# An antibody Fv against primosomal replication protein N

The target was primosomal replication protein N from Pseudomonadota: MGQNQLLLSGQLVELEPRRLTPAGVPVVAGILRHESRQLESGLDRDVLCEVPVVAVGDMAKMLEIVKPGTKIVVNGFVAARNKRSRTLVLHIQTLSILEGNENGFQTETS

The starting antibody Fv was: VH: QVQLVQSGAEVKKPGSSVKVSCKASGGTSNDYYIHWVRQAPGQGLEWIGRISMYSGLTNYNQKFKGRATITADKSTSTAYMELSSLRSEDTAVYYCARTEFGRPQALDYWGQGTLVTVSS VL: QIQLTQSPSSLSASVGDRVTITCSASSSGWGTYWYQQKPGKAPKAWIYYASNLFSGVPSRFSGSGSGTDYTLTISSLQPEDFATYYCQQKDALFYTFGGGTKVEIK

Predicted starting complex, target first:
Amino acid sequence: MGQNQLLLSGQLVELEPRRLTPAGVPVVAGILRHESRQLESGLDRDVLCEVPVVAVGDMAKMLEIVKPGTKIVVNGFVAARNKRSRTLVLHIQTLSILEGNENGFQTETS
Amino acid sequence: QVQLVQSGAEVKKPGSSVKVSCKASGGTSNDYYIHWVRQAPGQGLEWIGRISMYSGLTNYNQKFKGRATITADKSTSTAYMELSSLRSEDTAVYYCARTEFGRPQALDYWGQGTLVTVSS
Amino acid sequence: QIQLTQSPSSLSASVGDRVTITCSASSSGWGTYWYQQKPGKAPKAWIYYASNLFSGVPSRFSGSGSGTDYTLTISSLQPEDFATYYCQQKDALFYTFGGGTKVEIK
């Protein structure tokens, strides 16, 4: 009955290697950098944050092949990192790549 | 060849503040983090926090929240760490280190270290 | 944040000995790394993702582990291996170091 759904777009700026649970289920974790401009109480504000994300099972297999720096849209639920943590992690349920956003981080020329 | 060059040694009195700089050069990415790690004499490594040199976003070890402030000047590729309300147990070598997008997130590029001595 | 317990805090060993260092975490992290540090110098990255050697690290070093328990093993200790070794975990946005293990000449 509780609702817990977060839709978020961003760049995948960190991606950790696949690991396995004791049951052999793949897990992939990363960091999604979100940038947007939002209307709050009638005022525009810039929003810039980095959100820990995790994918399990088939979603882990999908996430691990995403090229770092790719802009993606994810839908999922928020949970604490563990029961003693105030750190929130977005558990990815769906993932799609934003069109025309194949360039990752810029490389300095000098 | 990534290079990190830190400011020189400092001697401070208890209750004061110190600000250490770390200038980064080299590398192939303009999206990287500068981390601050300290080591008291004869002791282990302690992570203080990091800053994105691209976005300016910071993350801190909870132990240092409220006392440590990490900032950056992107135009000069320089990160700063300021520690306030200094105590004798803050005497340590303060290192900066760099991690980059698309690579293992180990601290594989380190500055030379800056000795900060806090004594009465 | 994750707490890391490294054991032993120090050990004495002879050239040729097999050395094992352990790192135990209070909870499972996202990535585990090892560093070598010699006196007066900054640490060097040694092992990433628990078991992968950085370039230039001799093959006598190995790492293993998963979940909360990790090891670094030196199969046949050499004179240049006398140093302090640190484990480190990345957990979401945070980094934690173990207390270190000093490997000394017997």

The site combined strands and neighbouring loops. Target I31, L48 and P52 offered nonpolar surface among the acidic E14, E16 and E50 and the basic R33 and R81. Antibody residues are labelled heavy or light, and numbering runs sequentially along each chain. All structures and binding outcomes here were computed predictions, not measurements. Each variant was built on the best design so far, called the template.

## The light CDR1 backbone and heavy CDR3

Light G29I seemed to diminish predicted affinity sharply. The glycine, in CDR1, had only grazed target R19 and R81, but its neighbour light S28 made a backbone hydrogen bond to R81. With isoleucine, the antibody could not be placed reliably. A branched side chain may have crowded the site or forbidden a backbone shape open to glycine.

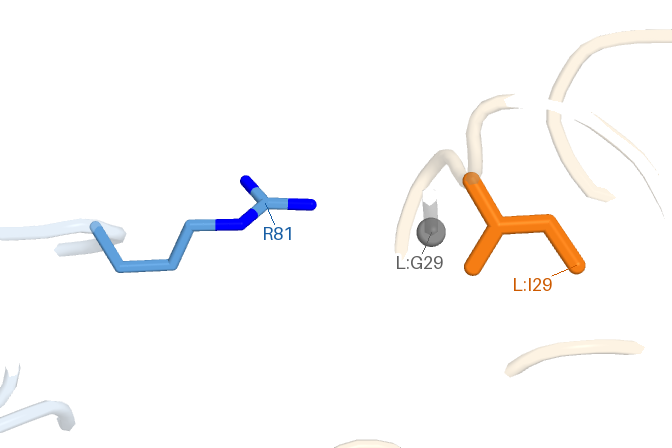
Light G29I overlaid on the template's pose near target R81, with the old side chain gray, the new one orange and the target blue. Each close-up shows one of several predicted models, with close polar atoms joined by dashes; only those that persist from model to model count as bonds in the text.

With heavy F101N, the antibody's engagement with the target was likely enhanced, and this variant became the template. The CDR3 phenylalanine had rested against target V13, P68 and G69, whereas asparagine kept only V13. Lost contacts do not readily explain a gain, though a smaller, polar residue may have let the loop settle more comfortably than the bulky ring did.

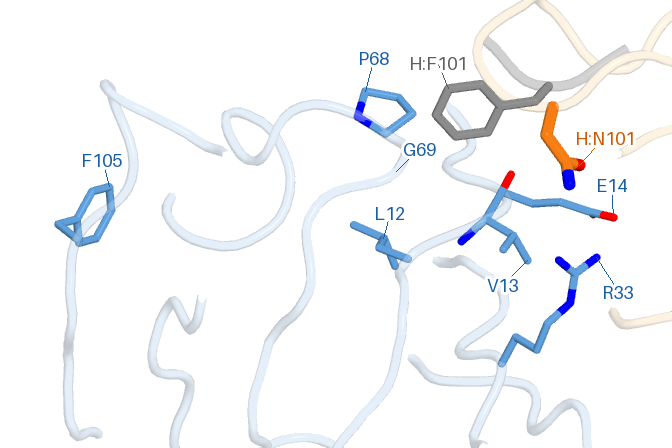
Heavy F101N, with target residues including V13, P68 and G69.

## Around target E14 and P17

When light K90M was made, binding was predicted to be far poorer. The CDR3 lysine had formed a salt bridge with target E14, and no dependable binding mode emerged without it. Methionine has a similar length but no charge, which suggested that this acidic patch needed a positive partner.

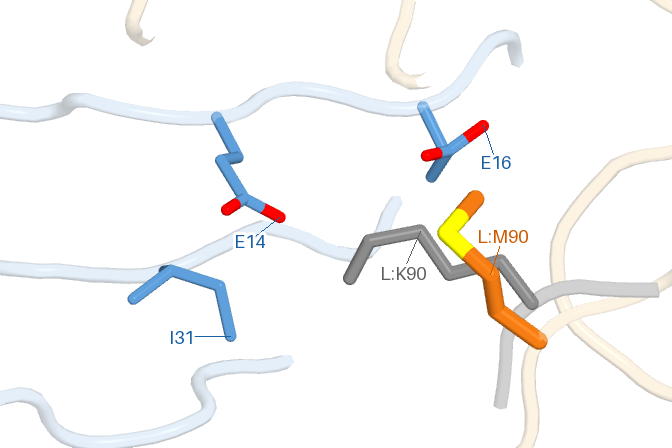
Light K90M superposed on the template's pose, with target E14, E16 and I31.

Light Y49V appeared to leave predicted affinity intact. Both residues lay against target P17 from CDR2, and heavy Q105 picked up a contact with target E16. A small nonpolar group was apparently enough for the proline, but with no advantage to valine, the template kept its tyrosine.

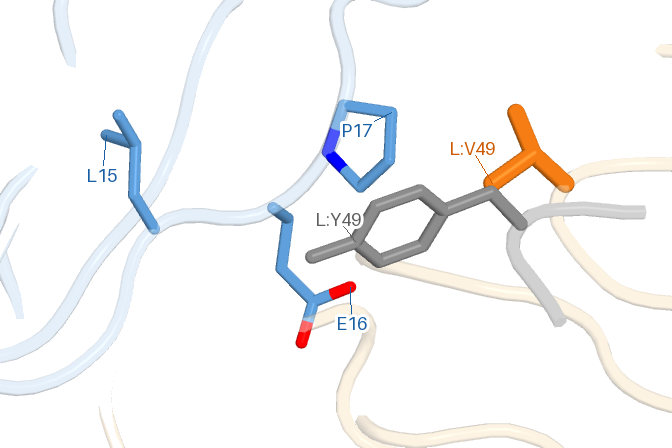
Light Y49V beside target L15, E16 and P17.

Once the antibody took on heavy Q105D, its engagement was expected to be severely impaired. The CDR3 glutamine had leaned on target E14, and the aspartate variant gave no trustworthy complex. Repulsion was a plausible cause, since a neutral amide had become a carboxylate close to target E14 and E16.

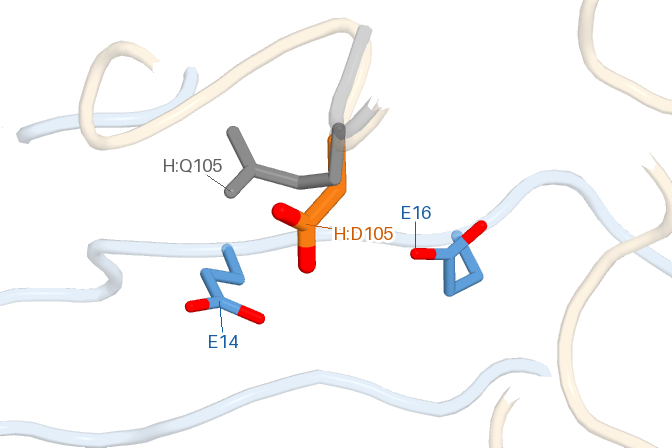
Heavy Q105D laid over the template's pose, with target E14 and E16.

## Light CDR3

With light F94L, binding was likely to be comparable, and the template stood. The phenylalanine only brushed target T87, and leucine made no persistent contact. Elsewhere, heavy G102 gained a main-chain hydrogen bond to the backbone of target V13, without evident benefit. The aromatic ring probably contributed little at this edge.

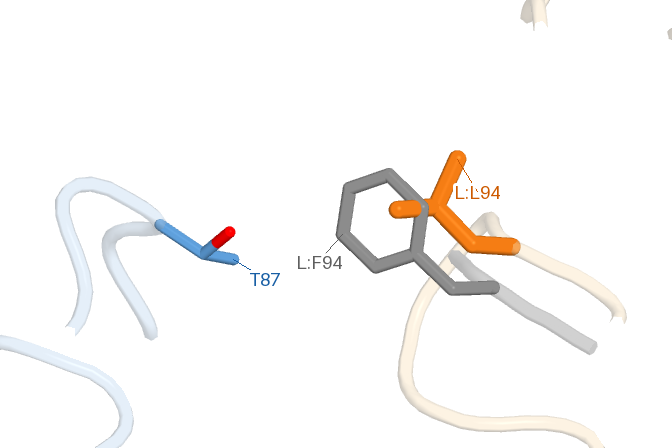
Light F94L near target T87.

Light K90R seemed to leave modelled affinity where it was. Arginine preserved the salt bridge to target E14 and added one to E16, while light W30 gained target E16 and I31 and let go of V89. Set beside methionine, this pointed to charge as the important property. The extra bridge brought no net gain, so lysine stayed.

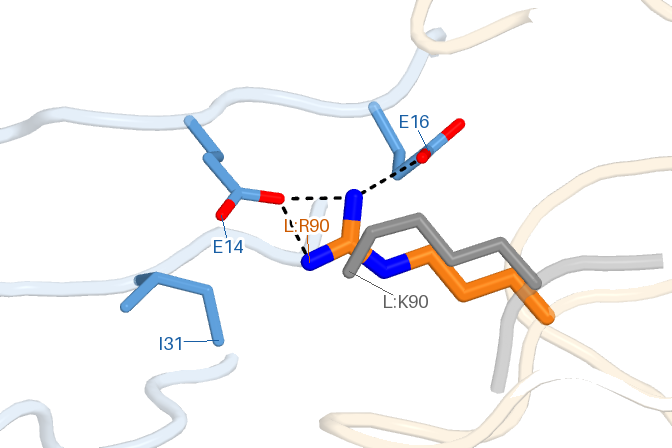
Light K90R with target E14, E16 and I31.

## Heavy CDR2

Given heavy S55F, the antibody's engagement would likely have been greatly impaired. The serine had sat against target L48, a residue also covered by heavy L57. The variant had no convincing docked arrangement. Although phenylalanine ordinarily pairs well with leucine, there was probably too little room here for a ring.

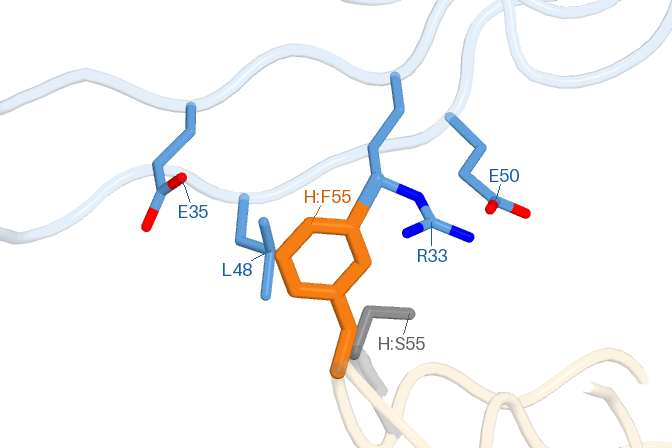
Heavy S55F among target R33, E35, L48 and E50.

When heavy Y54H was made, predicted binding was comparable. Histidine lay against target R33 just as tyrosine had. Flat rings often stack on arginine, and either seemed able to serve here, so the change was not carried forward.

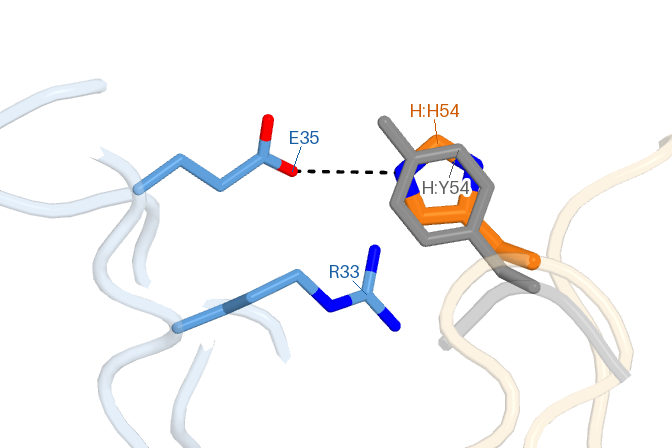
Heavy Y54H beside target R33 and E35.

## The CDR3 loops of both chains

Light K90Q appeared to cut predicted affinity drastically. The lysine's salt bridge to target E14 was no longer possible, and the complex could not be modelled with confidence. Glutamine can donate hydrogen bonds to a carboxylate, yet it fared like methionine, implying that polarity could not stand in for charge.

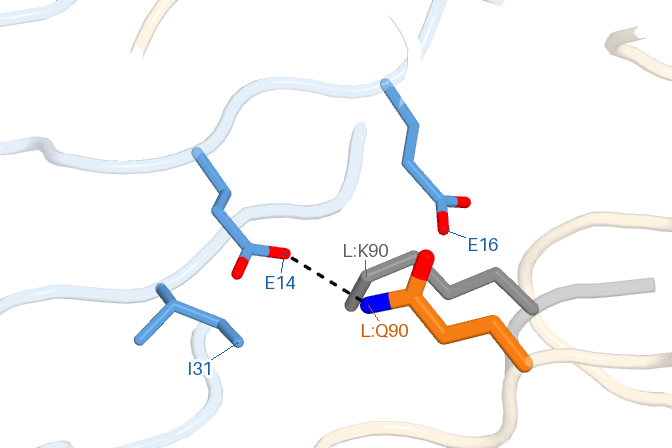
Light K90Q with target E14, E16 and I31.

With heavy A106N, engagement was likely preserved. Neither alanine nor asparagine held a lasting contact with the target, despite sitting next to heavy Q105. The added amide presumably had no target partner within reach, and the template was unchanged.

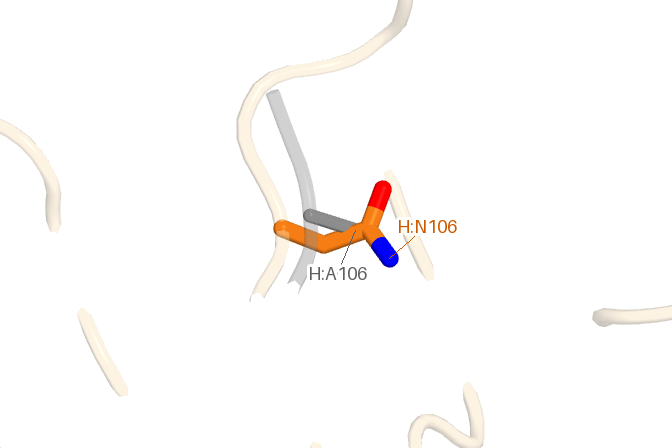
Heavy A106N, with no target residue near enough to be drawn.

## Light CDR1 and target E16

After light G31N, binding was expected to be much the same. Glycine had scarcely reached target E16, whereas asparagine hydrogen-bonded to it and touched P17. Light K90 gained a salt bridge to target E16, and light W30 exchanged target V89 for E16 and I31. However, light Y33 lost its own hydrogen bond to target E16, so gains and losses may have cancelled. The change was not kept.

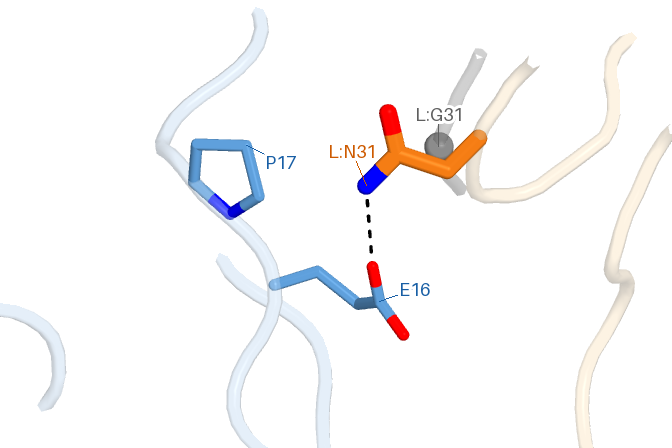
Light G31N beside target E16 and P17.

Light G31S seemed to enhance predicted affinity, and it joined heavy F101N in the template. Serine also hydrogen-bonded to target E16, and again light Y33 lost that partner and light W30 lost target V89. Across the interface, heavy N30 now met target E108, and heavy D31 and N101 met target F105. Because asparagine had also bonded to target E16, that bond alone could not explain the gain. The shorter serine may have allowed a seating that brought the heavy chain against the target's C-terminal segment.

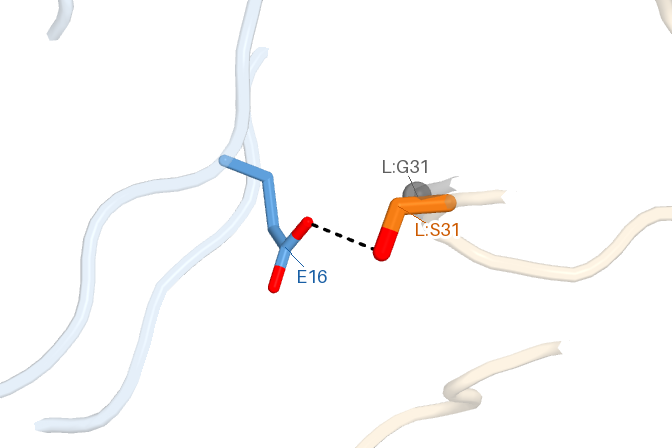
Light G31S beside target E16.

## The charge pairs at target E14 and R33

With light K90H, the antibody's engagement was predicted to be badly impaired. In this template lysine bridged to both target E14 and E16, while histidine made only a hydrogen bond to E14. Heavy R50 also lost its salt bridge to target E14, and heavy N30 and N101 parted from target E108 and F105, respectively. Histidine is shorter and mostly neutral, so the result again fitted a need for a long, positive side chain.

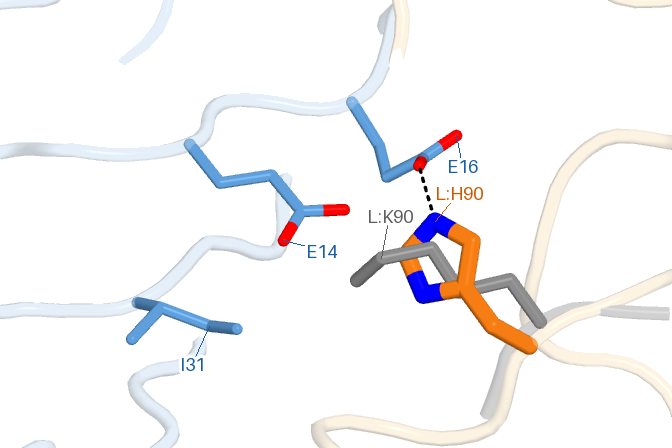
Light K90H with target E14, E16 and I31.

When heavy D31L was made, binding was likely to be poorer, and the aspartate was retained. From CDR1 it had formed a salt bridge with target R33 and touched F105. Leucine kept the F105 contact but could not pair with the arginine, and heavy N30 lost target E108. Nonpolar contact apparently did not repay the missing charge pair.

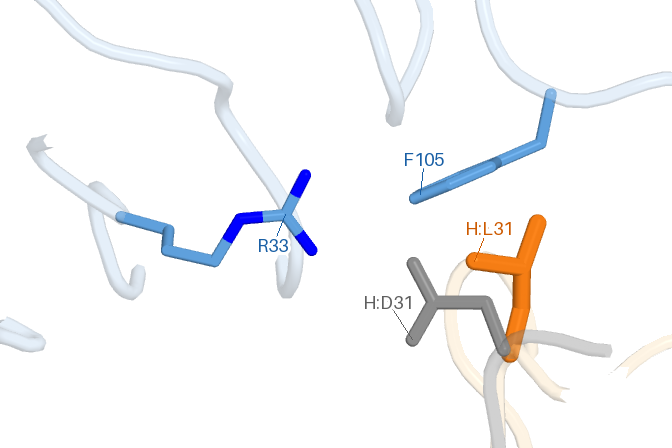
Heavy D31L with target R33 and F105.

## What the target asked of a binder

The best design carried heavy F101N + light G31S: VH: QVQLVQSGAEVKKPGSSVKVSCKASGGTSNDYYIHWVRQAPGQGLEWIGRISMYSGLTNYNQKFKGRATITADKSTSTAYMELSSLRSEDTAVYYCARTENGRPQALDYWGQGTLVTVSS VL: QIQLTQSPSSLSASVGDRVTITCSASSSGWSTYWYQQKPGKAPKAWIYYASNLFSGVPSRFSGSGSGTDYTLTISSLQPEDFATYYCQQKDALFYTFGGGTKVEIK

Its predicted binding was far better than that of the starting antibody, although confidence in the modelled interface was only moderate.

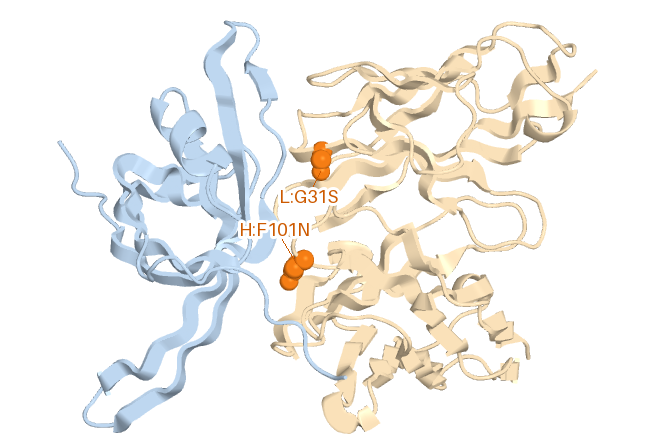
The whole final complex, with the target pale blue, the antibody pale orange and the side chains that differ from the start as orange spheres.

Above all, the predictions favored matching the target's charges. Target E14 and E16 were best served by lysine or arginine at light 90, with neutral glutamine at heavy 105 and a small hydrogen-bonding serine at light 31. Target R33 favored aspartate over leucine at heavy 31. At heavy 101, beside target V13 and F105, asparagine was preferred to phenylalanine.

Other contacts supported the interface but were never varied, so their importance remained an inference. Heavy R50 paired with target E14, light D91 with target R81, and heavy Y33 hydrogen-bonded to target E50. Light W30, A92 and L93 covered the nonpolar patch around target I31 and P52, while heavy L57 lay along target L48 to E50.

Light 49 and 94 and heavy 54 and 106 tolerated the substitutions tried without benefiting. The predictions argued against removing the charge at light 90 or heavy 31, placing an acid at heavy 105, and putting bulky side chains where light G29 and heavy S55 sat.